# Nanobody mutations against a NIPSNAP family protein

The target is a NIPSNAP family protein from Chloroflexota.

Target sequence: MICFYSNQRKVNVIYELRIYECFAGKLSNLHDRFANHTMKLFEKQGITNIGYWVTDVGPNSNELTYILGFKDAAHRTKSWENFRNDPEWQKVFEESHADGIIVKNVRNQILIPTPYSPVK

Starting nanobody, numbered sequentially along the chain: QVQLVESGGGLVQAGGSLRLSCAASGYTSSIYAMGWFRQAPGKEREGVAAMIYRKDTALYADSVKGRFTISRDKGKNTVYLQMDSLKPEDTATYYCAALIISLDGGPSIQWGQGTQVTVSS

Co-folded model of the target and the binder:
Amino acid sequence: MICFYSNQRKVNVIYELRIYECFAGKLSNLHDRFANHTMKLFEKQGITNIGYWVTDVGPNSNELTYILGFKDAAHRTKSWENFRNDPEWQKVFEESHADGIIVKNVRNQILIPTPYSPVK
Amino acid sequence: QVQLVESGGGLVQAGGSLRLSCAASGYTSSIYAMGWFRQAPGKEREGVAAMIYRKDTALYADSVKGRFTISRDKGKNTVYLQMDSLKPEDTATYYCAALIISLDGGPSIQWGQGTQVTVSS
Repeated sequence: MICFYSNQRKVNVIYELRIYECFAGKLSNLHDRFANHTMKLFEKQGITNIGYWVTDVGPNSNELTYILGFKDAAHRTKSWENFRNDPEWQKVFEESHADGIIVKNVRNQILIPTPYSPVK
Repeated sequence: QVQLVESGGGLVQAGGSLRLSCAASGYTSSIYAMGWFRQAPGKEREGVAAMIYRKDTALYADSVKGRFTISRDKGKNTVYLQMDSLKPEDTATYYCAALIISLDGGPSIQWGQGTQVTVSS
């Protein structure tokens, strides 16, 4: 093993799967918020948008599934901190509550690509 | 994690008043907003009132504006819903909800167990 490739110098890309379940009739409101604001605010903070999907066939159709990318775990931690504290995001978040709560539940997973994954 | 406990529900005559309480415990520093929802039999759960913590902004559904008042006790992580001039249409199970900023990301929602409010005509 080449010693200058130590773990201290290696960057491990990680991904975060997030699934938002919406209240009935609110999924379009979530789509509007993401399309008009949230995706750009992620990029502003160095969070990479990987993909966004709706469920076509499955047990729940009223949800948004998306994946974000980060350079490594430290980058993820700092990026979410910066995002939460962004005054522009805070305004968007507050304004979205003027019409009631859109999201009923949120699930996430932190993922590391397998060696054979096309997305690395 | 955050736990929510509602109290204060009951049976009251039309025109009467009730005060609901929702106490939050656990990782309460993560709470961004707290609010009240209600669900009548056969209907979807709907928002009633919310308190956004950062600006102390109170929001109300049109159907309750002027009759209901949301407030909070910052020191106790508790929100209150003062319900005045109650109508039979206000009969529902009332749920407390907390909007939290999870340790690992963006917003998440925690729900209470609910408390019944019944307004007799």

All structures and binding outcomes here are computed predictions, with no experiment behind them.

## CDR3 and CDR1

The variant with L99R and I101M, both in the binder's CDR3, shows poorer predicted binding than the starting design, which serves as the baseline. One mutation puts a charge in place of a leucine, and the other trades a branched side chain for a flexible one. Neither design docks reliably, so contacts cannot explain the drop.

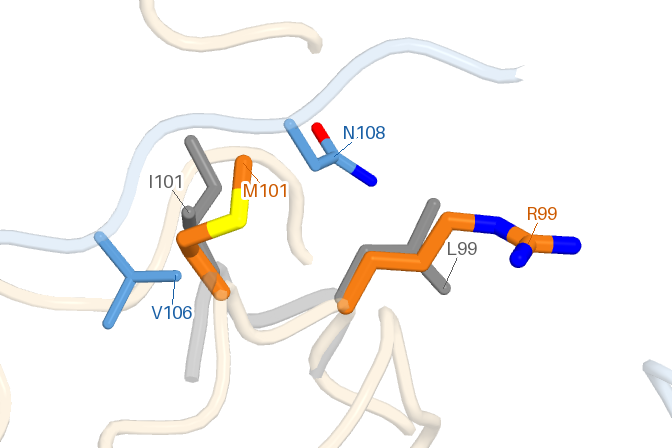
L99R and I101M near target V106 and N108, with the old binder laid onto the new pose, old side chains in gray, new ones in orange and target residues in blue. Dashes in these pictures mark polar contacts in a single prediction; the text counts only contacts that most of the models share.

Modelling D104L against the target places it about level with the baseline. Leucine removes a negative charge from the middle of CDR3 while keeping a similar size, but the binder's placement is uncertain with either residue. D104 stays.

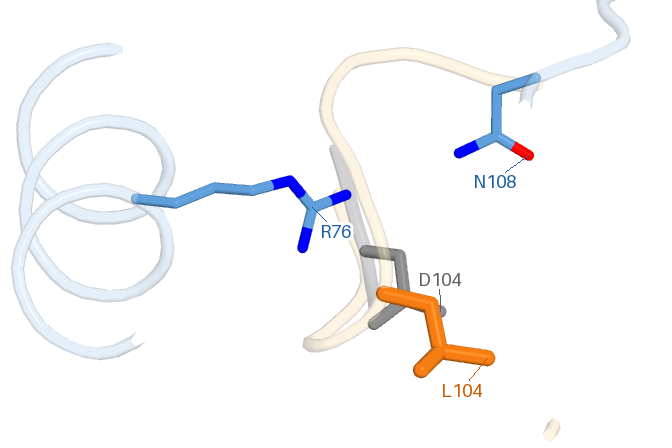
D104L with target R76 and N108.

Y32N in CDR1 with I109W in CDR3: predicted to be unfavorable. The pair takes an aromatic ring from one loop and adds a larger one to another. No dependable pose emerges, and the loss cannot be assigned to either mutation. Both are dropped.

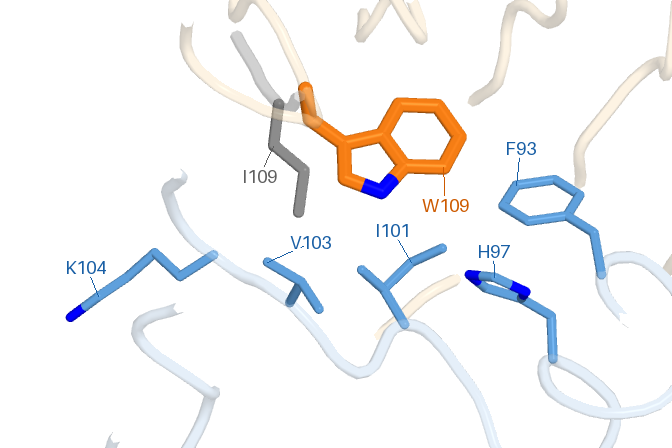
I109W with target F93, H97, I101, V103 and K104.

For the L99A and P107T variant, we'd expect weaker binding than the baseline's. Alanine offers less hydrophobic surface, and threonine frees a backbone that proline restrains. Either might matter, but the docking is too uncertain to tell, and the baseline stands.

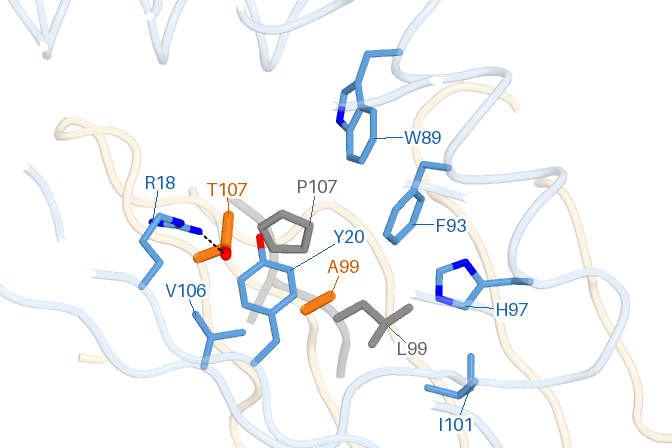
P107T and L99A with target residues including R18, W89, F93 and V106.

All told, the D104P and P107A variant is predicted to bind more weakly. In effect it moves the CDR3 proline three positions earlier and removes a charge, which could change how the loop bends. The binder still has no settled position, and neither mutation is kept.

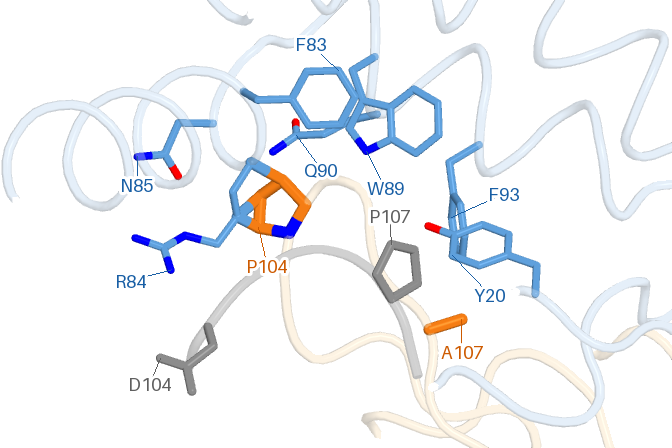
P107A and D104P with target residues including F83, R84, W89 and F93.

The S102H variant shows poorer computed binding. A small hydroxyl side chain in CDR3 becomes a bulkier imidazole, with no trustworthy contacts before or after to account for the result. S102 stays.

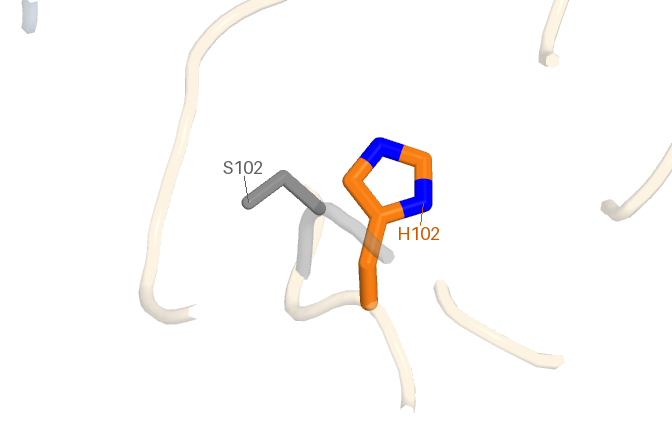
S102H, with no target residue close enough to be drawn.

Modelling D104S with G106S places the variant below the baseline. CDR3 loses a charge and some of glycine's backbone freedom in exchange for small polar groups. How it meets the target remains unresolved, and both serines are discarded.

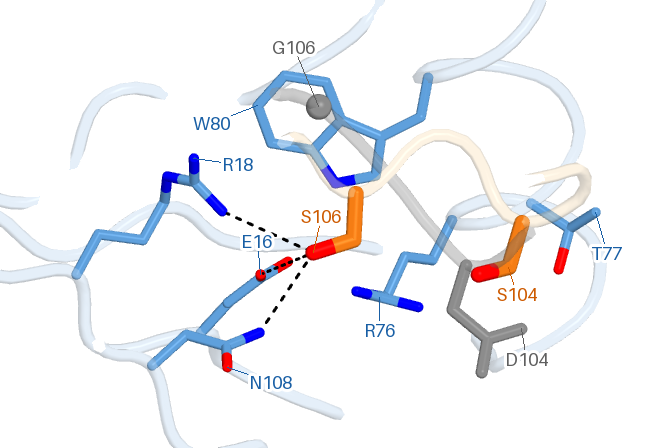
G106S and D104S near target E16, R18, R76 and W80, with the old binder laid onto the new pose.

L99F with I101G: unfavorable in the prediction. Bulk shifts within CDR3, as position 99 gains a ring and position 101 loses its side chain. Without a reliable pose, crowding at one site cannot be told from lost packing at the other. The baseline is unchanged.

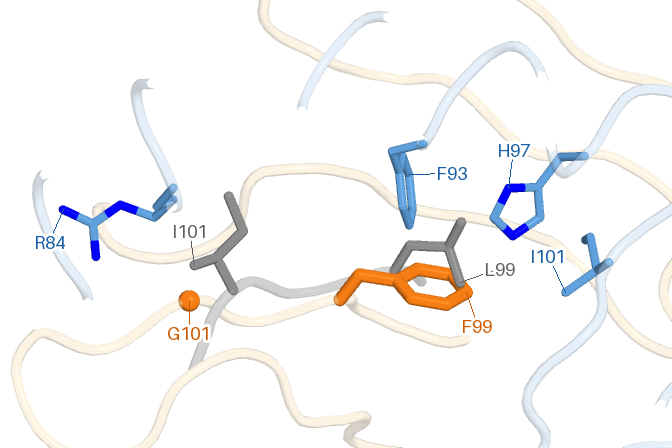
L99F and I101G with target R84, F93, H97 and I101.

## CDR2 and the far end of CDR3

For the R54I and I109W pairing's aromatic counterpart, R54W with I109F, we'd expect weaker binding than the baseline's. CDR2 gives up a positive charge, and both loops gain a ring. Aromatic side chains often anchor interfaces, but these produce no convincing docking and are not kept.

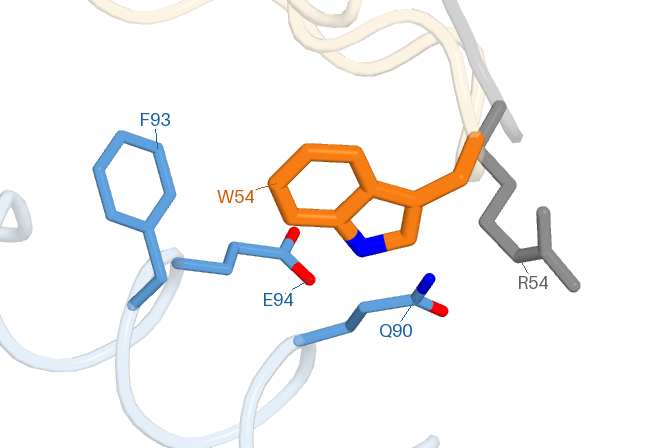
R54W with target Q90, F93 and E94.

All told, the R54I and I109W variant binds more weakly in the model, again without a defined pose, and is dropped. Both replacements of binder R54 come with an aromatic residue at 109, so the cost could lie in the lost arginine, the added bulk or both.

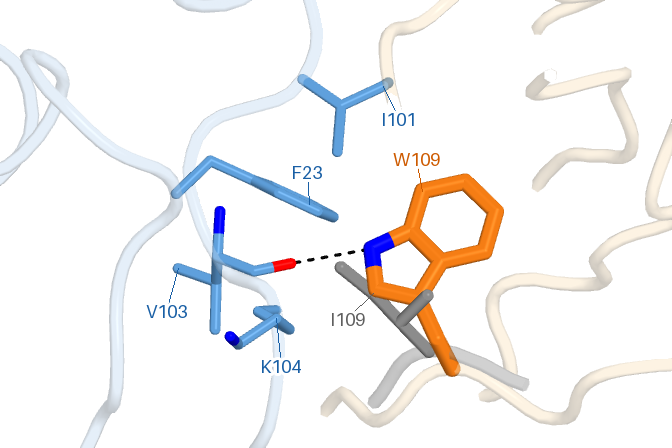
I109W with target F23, I101, V103 and K104.

## Along the CDR3 loop

The I101V and P107S variant shows poorer predicted binding. Valine shortens binder I101 by one carbon, while serine removes proline's constraint on the loop. The placement is too uncertain to offer an explanation, and the starting design remains the baseline.

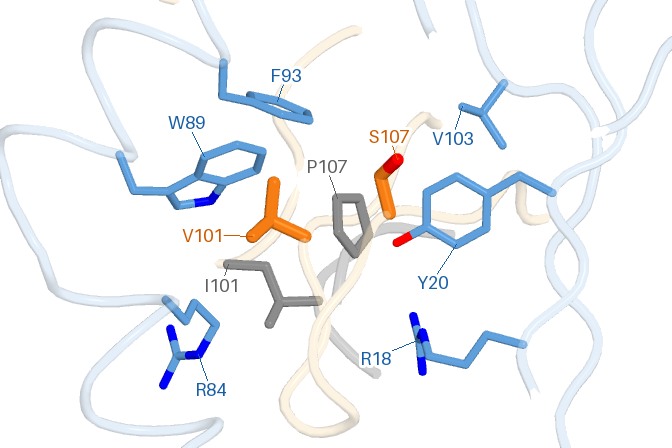
P107S and I101V with target residues including R18, W89, F93 and V103.

Modelling L99V with G105L places the variant far above the baseline. Where the starting design has no reliable placement, this one makes identifiable contacts. Binder V99 rests against target F93 and I101, a hydrophobic pair well suited to a compact, branched side chain. The backbone of binder L105 hydrogen-bonds to target R18 and N108.

Those bonds do not require a leucine side chain, so replacing glycine may help by restricting the loop's shape or by adding nonpolar surface. Neither mutation is tested alone, and both enter the new baseline.

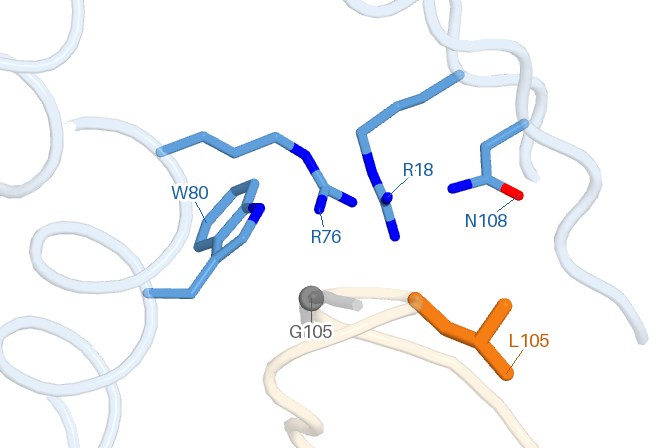
G105L with target R18, R76, W80 and N108.

S108T against the target: predicted to be favorable. Binder S108 only grazes target R18 and V106, whereas T108 packs against V106, which lies in a strand. Threonine keeps the hydroxyl and adds a methyl group, a plausible match for valine, and its preference for an extended backbone may also help. T108 is carried forward with V99 and L105.

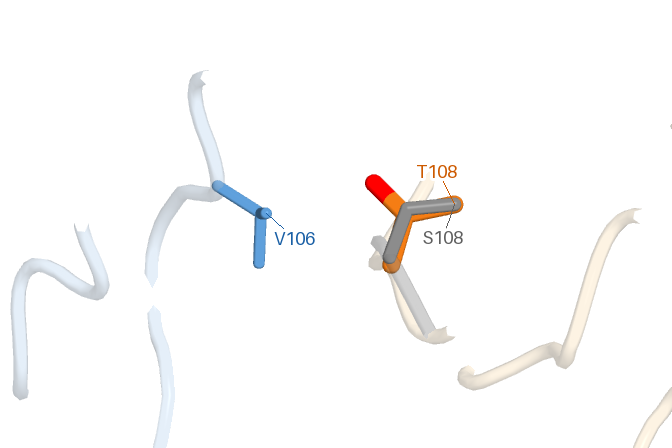
S108T with target V106.

For the G106R and P107I variant, we'd expect stronger binding than the baseline's. Beforehand, binder G106 only brushes target R18, R76 and W80, while P107 lies against W80 and hydrogen-bonds to R18 through its backbone. Afterwards, binder R106 packs against target N108. Binder I107 sits against target V103 and V106, and its backbone hydrogen-bonds to N105 and to the backbone of V106.

Unlike proline, isoleucine has a backbone NH and readily adopts a strand shape, which may let CDR3 pair with the target's strand. The pose also shifts: binder L59 meets target G100, binder I101 meets target F93, and the backbone of binder L103 bonds to target R84. Binder Y32 loses its packing against target R84 and W89 and its hydrogen bond to the R84 backbone. The gain belongs to the pair and this rearrangement together, and both mutations join the baseline.

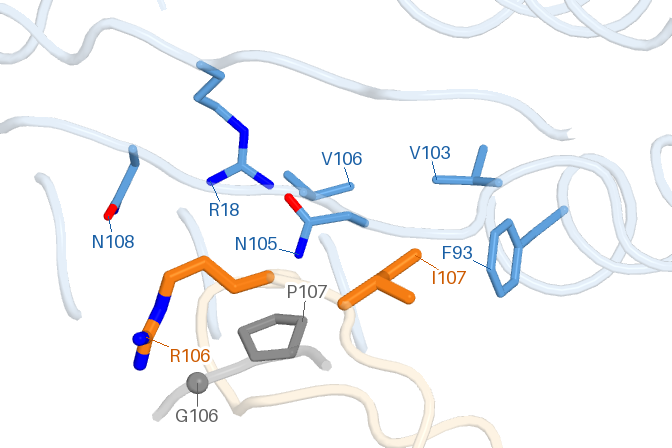
P107I and G106R near target V103, N105, V106 and N108, with the old binder laid onto the new pose.

## CDR1 beside the target's I101 loop

All told, the A33N variant is predicted to bind far more weakly. Binder A33 makes only glancing contact with target I101, and N33 holds no consistent contact at all. Binder L59 loses its packing against target G100, although binder F37 gains packing against target I101 and binder K55 gains packing and a salt bridge with target E94.

The contacts alone do not explain so large a drop. A bigger, polar side chain may fit poorly beside the target's isoleucine, and a new salt bridge elsewhere evidently does not guarantee a better prediction. A33 stays.

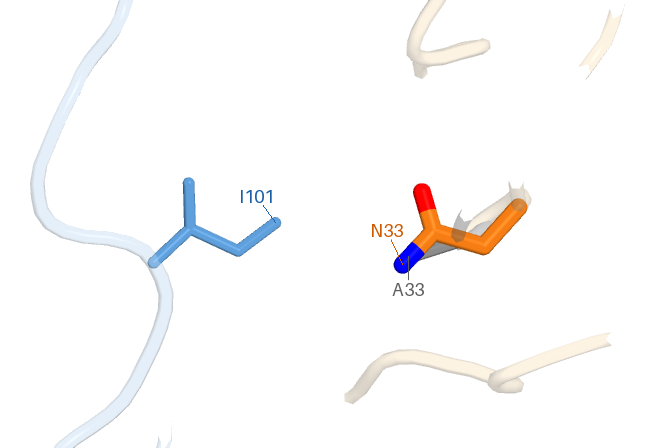
A33N with target I101.

## The interface as a whole

The best design carries L99V, G105L, G106R, P107I and S108T, all in CDR3. Its interface is confidently modelled, and its predicted binding is far better than the starting design's.

Final sequence: QVQLVESGGGLVQAGGSLRLSCAASGYTSSIYAMGWFRQAPGKEREGVAAMIYRKDTALYADSVKGRFTISRDKGKNTVYLQMDSLKPEDTATYYCAAVIISLDLRITIQWGQGTQVTVSS

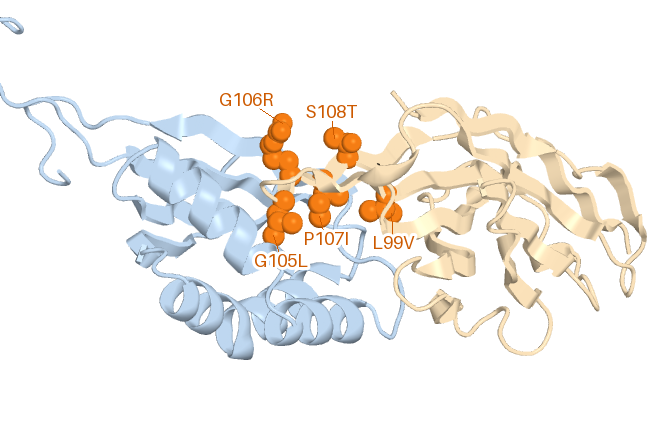
The whole final complex, with the target in pale blue, the binder in pale orange and the side chains that differ from the start as orange spheres.

The predictions favor a CDR3 that combines hydrophobic side chains with backbone hydrogen bonds. In the final model, binder L105 lies against target W80, F83, R84 and W89 while its backbone bonds to R18. Binder I107 follows the target's strand at N105 and V106, flanked by binder R106 against target N108 and binder I109 against target K104. A sizeable aliphatic residue therefore appears to suit position 105, and a branched, strand-forming one position 107. V99 and T108 arrive with predicted gains, though neither is among the main contacts after the pose shifts.

Around this core, the models favor aromatic or aliphatic side chains. Binder Y32 and I101 cover target F93, framework residues F37 and W111 of the binder meet target F23, and binder A50 and L59 rest on the target stretch from H97 to I101. Complementary charges complete the fit: binder R54 pairs with target E94, and binder D104 with target R76, despite sitting close to the like charge of target E16.

The clearest thing to avoid is asparagine at binder position 33, where the predictions prefer a small alanine. Histidine at 102 also fares worse, as do paired mutations that replace binder I101 or put an aromatic ring at 109. Those variants never dock reliably, so they are weaker guides to what the final interface tolerates.